# Mutating a nanobody against a bacterial DUF3368 protein

The target is a bacterial DUF3368 domain-containing protein. Its site combines loops with accessible backbone, a short stretch of strand, and helices bearing hydrophobic and charged side chains. Every structure and binding outcome here is computed, and none is measured.

Target sequence: MKVISNTGPIIGLAKIDKLSLLKELAEEVLIPPLVYRELLGKYGWESSRIDLAVNNFIKVTELSEISNEIKQVISTLDDGEKQVISLGSVTSGEFILLLDDKAGRNAAKKLGLATTGLVGVLILAKEKGLINEVSSLLEELRIQGYWLGDSLIKIAKNLAGET

Starting nanobody: QVQLQESGGGLVQAGGSLRLSCAASGTLDNVNRMGWYRQAPGKERELVASISRVGVTNYADSVKGRFTISRDNAKNTVYLQMNSLKPEDTAVYYCAVIEYLDDIVPRTIHYWGQGTQVTVSS

Computed backbone of the complex, before any changes:
Amino acid sequence: MKVISNTGPIIGLAKIDKLSLLKELAEEVLIPPLVYRELLGKYGWESSRIDLAVNNFIKVTELSEISNEIKQVISTLDDGEKQVISLGSVTSGEFILLLDDKAGRNAAKKLGLATTGLVGVLILAKEKGLINEVSSLLEELRIQGYWLGDSLIKIAKNLAGET
Amino acid sequence: QVQLQESGGGLVQAGGSLRLSCAASGTLDNVNRMGWYRQAPGKERELVASISRVGVTNYADSVKGRFTISRDNAKNTVYLQMNSLKPEDTAVYYCAVIEYLDDIVPRTIHYWGQGTQVTVSS
Repeated sequence: MKVISNTGPIIGLAKIDKLSLLKELAEEVLIPPLVYRELLGKYGWESSRIDLAVNNFIKVTELSEISNEIKQVISTLDDGEKQVISLGSVTSGEFILLLDDKAGRNAAKKLGLATTGLVGVLILAKEKGLINEVSSLLEELRIQGYWLGDSLIKIAKNLAGET
Repeated sequence: QVQLQESGGGLVQAGGSLRLSCAASGTLDNVNRMGWYRQAPGKERELVASISRVGVTNYADSVKGRFTISRDNAKNTVYLQMNSLKPEDTAVYYCAVIEYLDDIVPRTIHYWGQGTQVTVSS
């Protein structure tokens, strides 16, 4: 299965030093050119972890032409989300889009494209035995300034069997 | 619950063609993909092709240019036109409906048909 990621989930995983989970869970990890440019523009201690991942297992992938129907559905999204969904719409084989924003997820759903978020990656990683506890990583994300709502955390702990 | 009825499998010589069809019934979300997976003996089930309600297609690299997926939304029926068949295409072909759960942690559900055998002789 391929993972096609937006900027936010990459930064979040870098902040908790868990970018390697994408390598373990996916055959390929793809980002479109604008997501790459956004990652290059970030300052922080996590930038070296992002740079290592992009030089190792994250592939910057050029966009292809998309239909007018797809263009219309994504027309109001920010440019990064447009590129993630555009790349997903032309990607062959099994894939999932890694998107945390509701507008991007709703557009992908209308196009019938599978989506997950950063929290979903952590839950899957626990199910695969790659991590022991989702709750501690969620707490670390909040400490690192990654916004997570209380209701999302409660649902995630329940899905992970940690309540 | 989603119920899937497959048809169109069989035996064909290499280079030949088959057309698979699958009708879905029961409670079906308006936002879904329909498609085909296949499983050869001793191998894991793999995606062949899928199509959304708005016509967004996805093909495995191994079938691009040879297979064409289509759907009739009014009949909730998906079709797979398989051309230029090879012995490597021999497998049980499973119809699938893929639904997306709309929750805080997004997940997908796959519904499966019983499968139809496709055998391509050399």

Numbering is sequential along each chain, with no antibody scheme applied. In the starting model, the nanobody's CDR2 and nearby framework meet the target's S92–E94 loop, and all three CDRs converge on its L111–A114 loop. CDR3 also reaches target helix residues L152, I155 and L159. All mutations are in the nanobody, and each variant is built on and compared with the running best, initially the starting design.

## CDR3 charges and the CDR1–CDR2 face

D102Y with R107V is predicted to diminish binding sharply. Binder D102 starts in a salt bridge with target K109, while binder R107 only grazes target L159. The variant has no reliable placement, so its contacts cannot show which mutation is responsible.

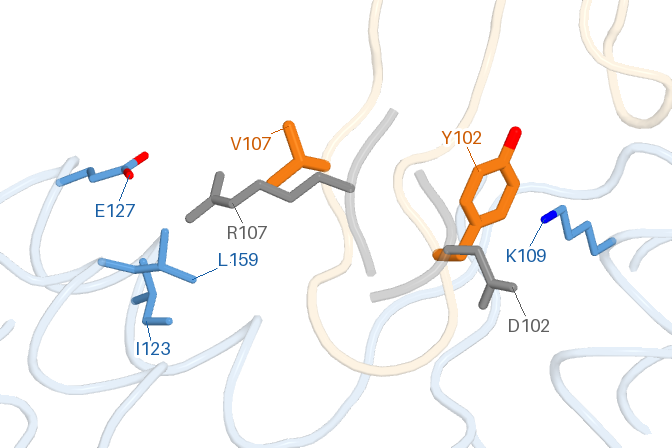
D102Y and R107V are overlaid on the earlier pose near target K109, I123, E127 and L159, with old side chains gray, new ones orange and target residues blue. Each close-up shows one of several predicted models, with close polar atoms joined by dashes; a bond that most other predictions lack is treated as absent in the text.

N32S with Y59L is expected to help, and the variant becomes the running best. Binder S32 brushes target G112, and position 59 trades a backbone hydrogen bond to target G93 for slight contact. Elsewhere, binder D102 now pairs with target R105 and binder I104 gains target V119, while some contacts of binder V31, Y100 and P106 lapse. The benefit may come from this resettling, but neither mutation is isolated.

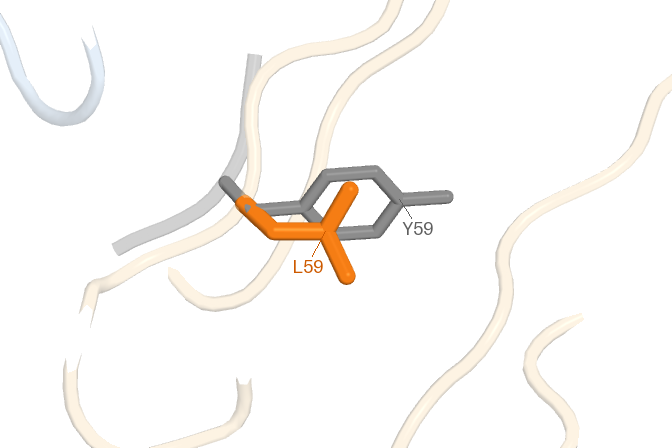
Y59L is shown with no target residue close enough to draw.

With V54H and N58Y, predicted affinity decreases steeply. In the running best, binder V54 rests against target L111, and binder N58 hydrogen-bonds to the backbone of target G93. The bulkier rings may fit poorly here, though the modelled complex is too uncertain to tell.

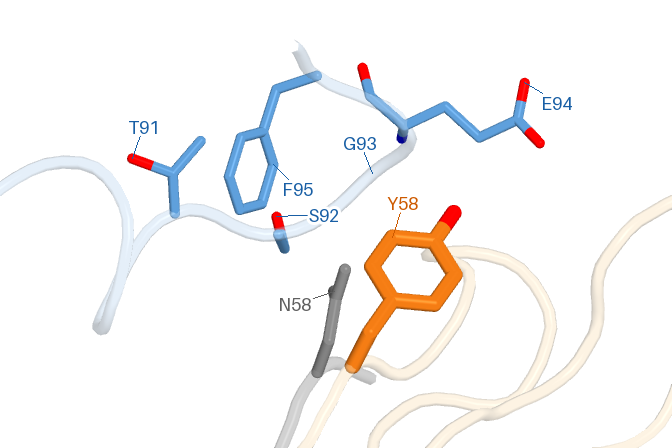
N58Y is shown beside target residues T91 through F95.

D102Y alone is predicted to boost binding greatly and is carried forward. The salt bridge to target R105 gives way to packing against target K109 and L113, plus a hydrogen bond to the L113 backbone. This spot appears to favor a large aromatic side chain over a negative charge. The result casts suspicion on R107V in the earlier pair, although the background sequence also differs.

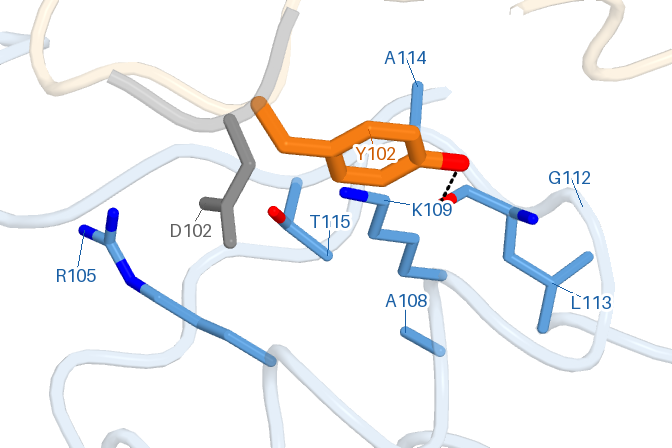
D102Y is shown among target R105, K109, L113 and their neighbors.

## Around the target's L111–A114 loop

The R33Q, L59R variant is expected to be a much weaker binder. Binder R33, in CDR1, lies against target G112 and hydrogen-bonds to its backbone, whereas the shorter glutamine merely skims target G93. Binder R59 finds no stable partner, and framework Y37 loses its hydrogen bond to target E94. The hold on both loops seems to loosen, through either mutation or both.

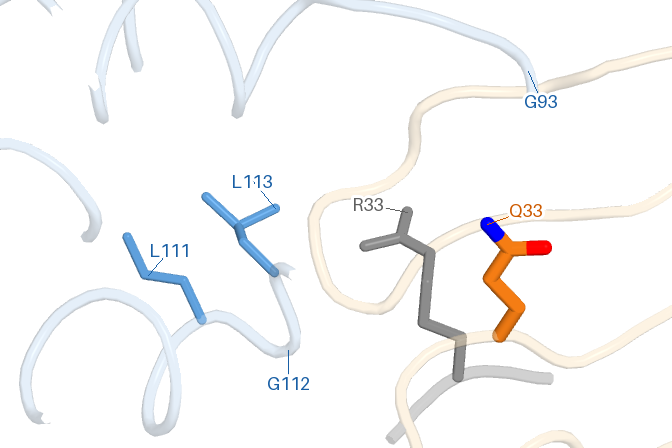
R33Q is shown with target G93, L111, G112 and L113.

In CDR2, S52H with V54P is expected to hurt considerably. Binder S52 hydrogen-bonds to the backbone of target L111, while histidine bonds to target K110 instead and leans on L111 and G112. Proline loses the valine's contact with target L111, and binder V56 parts from target I70 and S89. The lost packing plausibly outweighs what histidine adds.

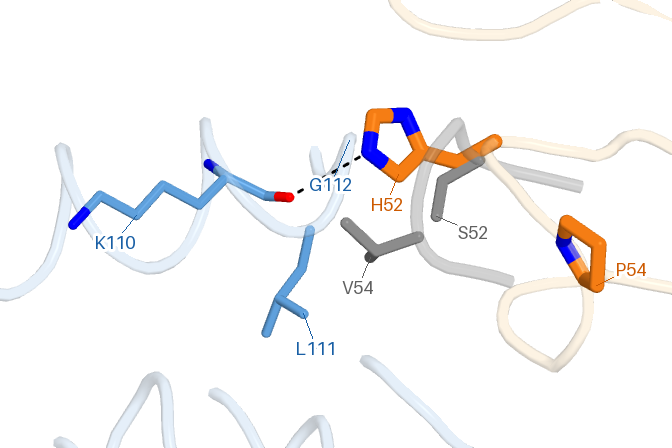
S52H and V54P are shown with target K110, L111 and G112.

Combining N58R and Y100F brings a large decrease in predicted affinity. The mutations replace the asparagine bonded to target G93 and the tyrosine covering target G112, L113 and A114. Arginine is the more drastic chemical change, but no dependable complex emerges to establish a cause.

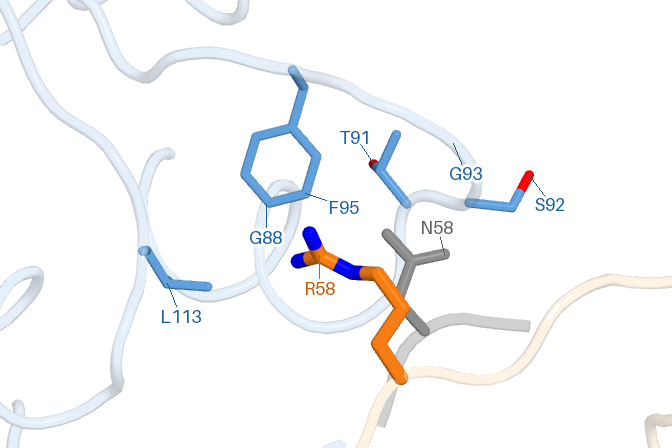
N58R is shown near target T91, S92, G93 and F95.

Y100V with P106D is predicted to diminish binding severely. In the running best, binder Y100 covers the loop and binder P106 sits against target I96 and T116. The variant's position is unresolved, but losing a broad ring and putting a charge on a largely nonpolar surface could both be costly.

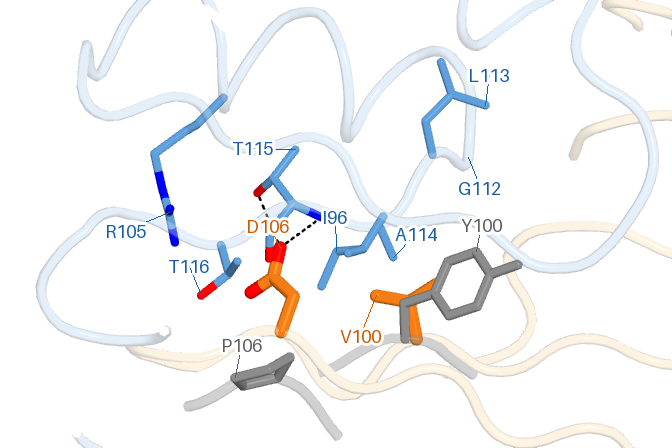
Y100V and P106D are shown with target I96, R105 and G112 through T116.

R33D together with P106R is expected to give a far weaker binder. One mutation reverses the charge of the side chain bonded to target G112, and the other swaps a compact, rigid proline for a long cation. Aspartate cannot donate a hydrogen bond as arginine does, which may matter, but the model settles on no clear binding mode.

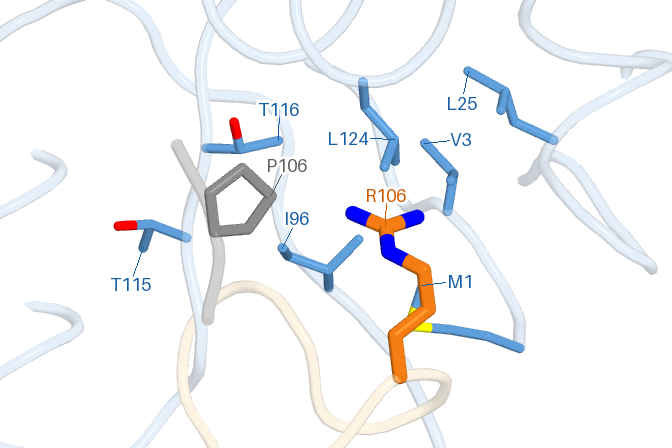
P106R is overlaid on the earlier pose near target I96, T116 and L124.

On its own, V54D is expected to hurt badly. Valine offers a hydrophobic partner to target L111, and with aspartate the nanobody cannot be placed reliably. A likely reason is the cost of stripping water from a carboxylate next to leucine.

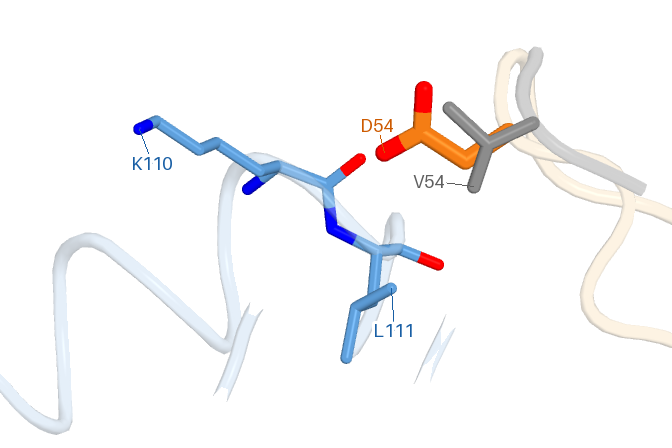
V54D is overlaid on the earlier pose beside target K110 and L111.

## CDR3 against the target's helices

For Y100F with V105L, predicted affinity decreases. Phenylalanine keeps the tyrosine's packing partners, while position 105 retains target I123 and exchanges target L159 for E127. Either the missing hydroxyl or the leucine's more polar surroundings could explain the decline.

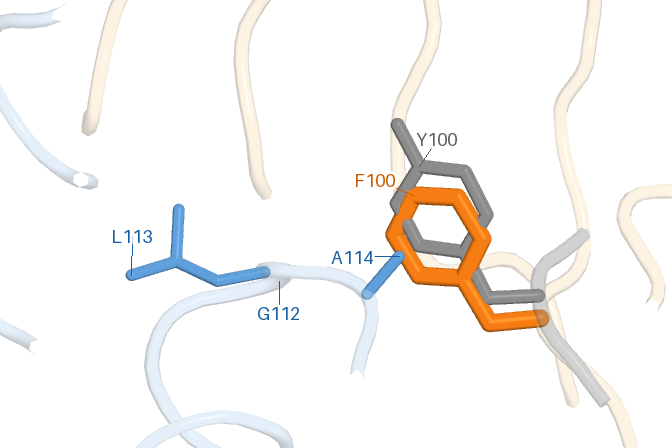
Y100F is shown against target G112, L113 and A114.

I104L leaves predicted binding about the same and is not kept. Like isoleucine, leucine touches target V119, L152 and L159, and it trades target I155 for I123 and A156. This hydrophobic patch seems to accept either shape.

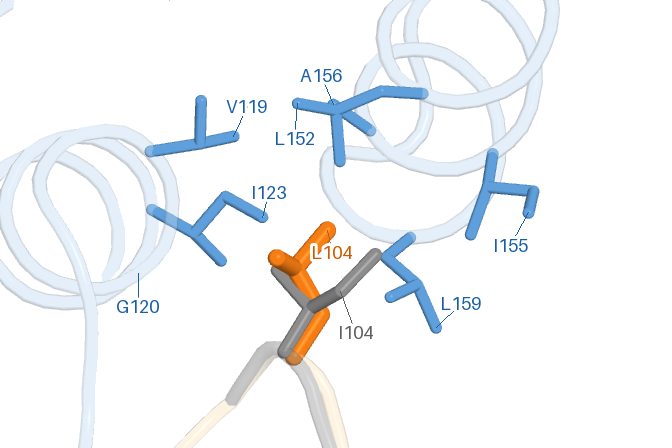
I104L is shown among target V119, I123, L152, I155, A156 and L159.

S52T with I104T is predicted to diminish binding greatly. The first mutation adds a methyl group beside the hydrogen bond to target L111, and the second puts a smaller, polar residue in the hydrophobic patch. Both are plausible liabilities, and there is no trustworthy pose to distinguish them.

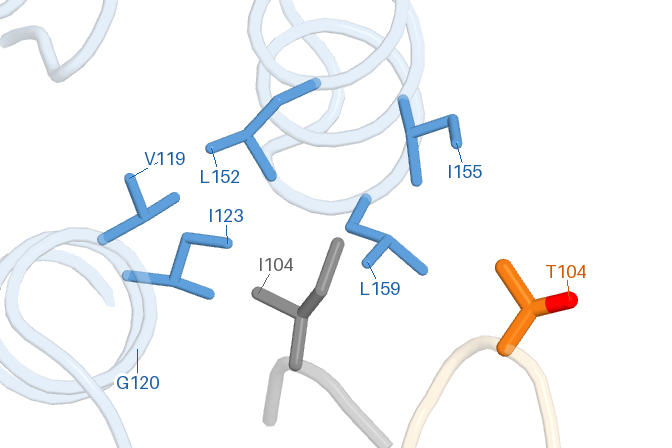
I104T is overlaid on the earlier pose near target V119, L152, I155 and L159.

## CDR3 and CDR2 along the target's loops

The Y102Q variant is expected to be a much weaker binder. Glutamine preserves the hydrogen bond to the backbone of target L113 but loses the packing against target K109 and L113. That suggests the ring supplies much of tyrosine's value here.

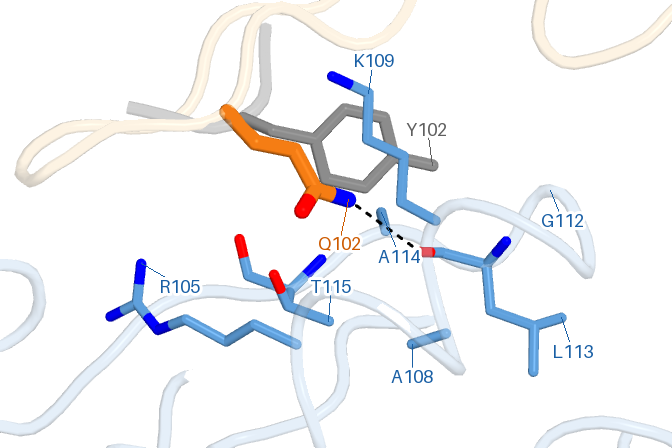
Y102Q is shown with target R105, K109, L113 and their neighbors.

With E99I and H110Y, predicted affinity increases, and both mutations join the running best. Neither original residue has a steady target contact, and afterward only binder Y110 lightly meets target E94. Farther away, binder K64 and the backbone of binder L59 gain hydrogen bonds to target S92. Those bonds also appear with the neutral I104L, so contacts alone do not explain the gain.

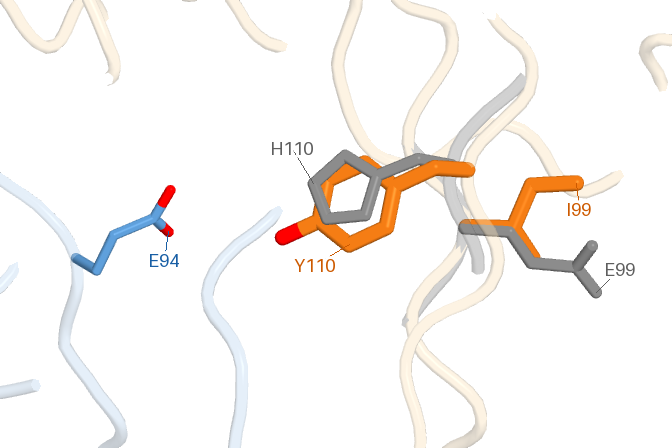
E99I and H110Y are shown with target E94.

Y100W with Y102F is expected to hurt substantially. Tryptophan covers the same target residues as before, while phenylalanine keeps target K109 but loses both packing and hydrogen bonding with target L113. A salt bridge between binder R107 and target E127 also disappears. The hydroxyl at position 102 may matter, though its effect is not separated from tryptophan's bulk.

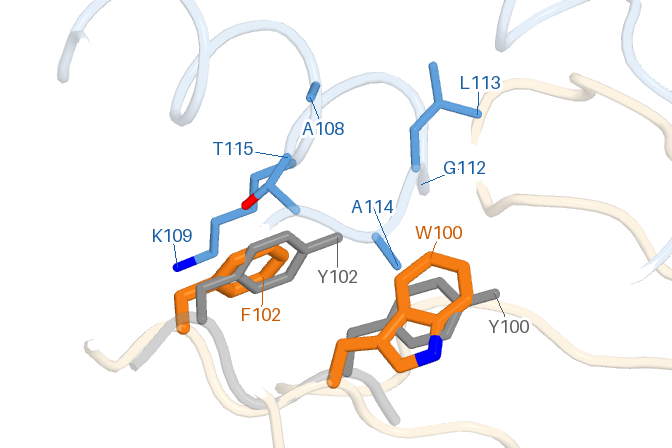
Y100W and Y102F are shown near target K109, G112, L113 and A114.

S52T with Y110G lowers predicted affinity by a wide margin. Threonine touches target G112 but lacks the serine's hydrogen bond to target L111, and binder V56 also loses that leucine. Glycine gives up the light contact with target E94 and may make CDR3 more flexible, so either mutation could contribute.

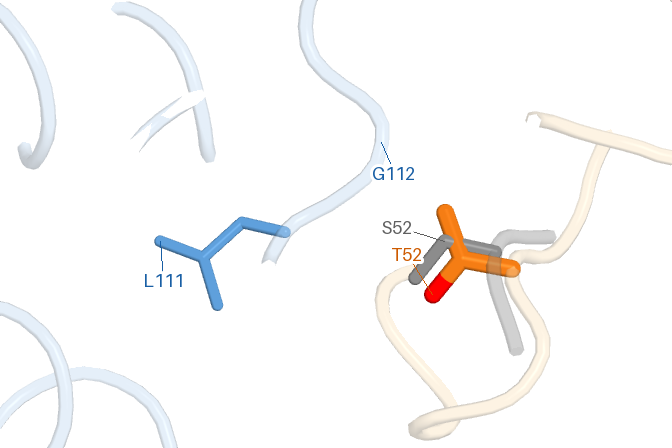
S52T is shown beside target L111 and G112.

## The whole interface

The overall best design carries N32S, Y59L, E99I, D102Y and H110Y. It is expected to be a far stronger binder than the starting nanobody, and its interface is modelled with confidence.

Final nanobody: QVQLQESGGGLVQAGGSLRLSCAASGTLDNVSRMGWYRQAPGKERELVASISRVGVTNLADSVKGRFTISRDNAKNTVYLQMNSLKPEDTAVYYCAVIIYLYDIVPRTIYYWGQGTQVTVSS

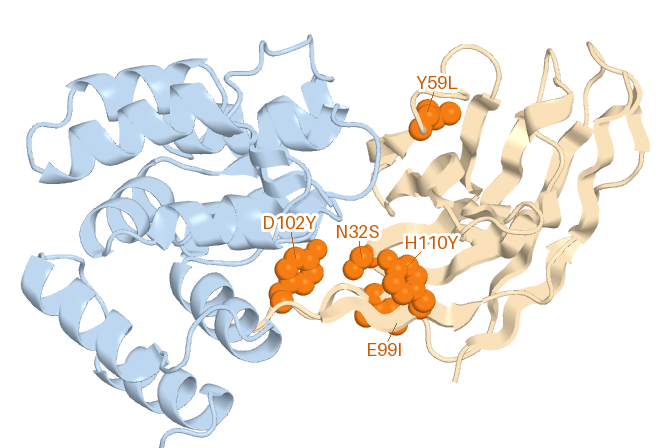
The final complex is shown with the target pale blue, the binder pale orange and the side chains that differ from the start as orange spheres.

The predictions favor a binder that combines packing with hydrogen bonds to the target's loop backbone. The clearest preferences come from single mutations. Binder position 102 favors tyrosine, which lies against target K109 and L113, over aspartate or glutamine. Position 54 favors nonpolar valine over aspartate beside target L111, and position 104 accepts isoleucine or leucine in the helical patch.

Paired mutations give more tentative support for keeping binder R33, S52 and N58 as hydrogen-bonding partners for the target backbone, Y100 as an aromatic cover for the loop, V105 and P106 as compact nonpolar contacts, and R107 opposite target E127. Binder Y37, L47, V56, D61 and K64 complete the modelled interface but are never varied.

The predictions disfavor charged or polar residues at the hydrophobic contacts, extra bulk at binder positions 52 and 58, and loss of the rings at 100 and 102, though much of this rests on paired changes. They leave more room for change at the rim, where both favorable pairs alter side chains that make little or no contact with the target.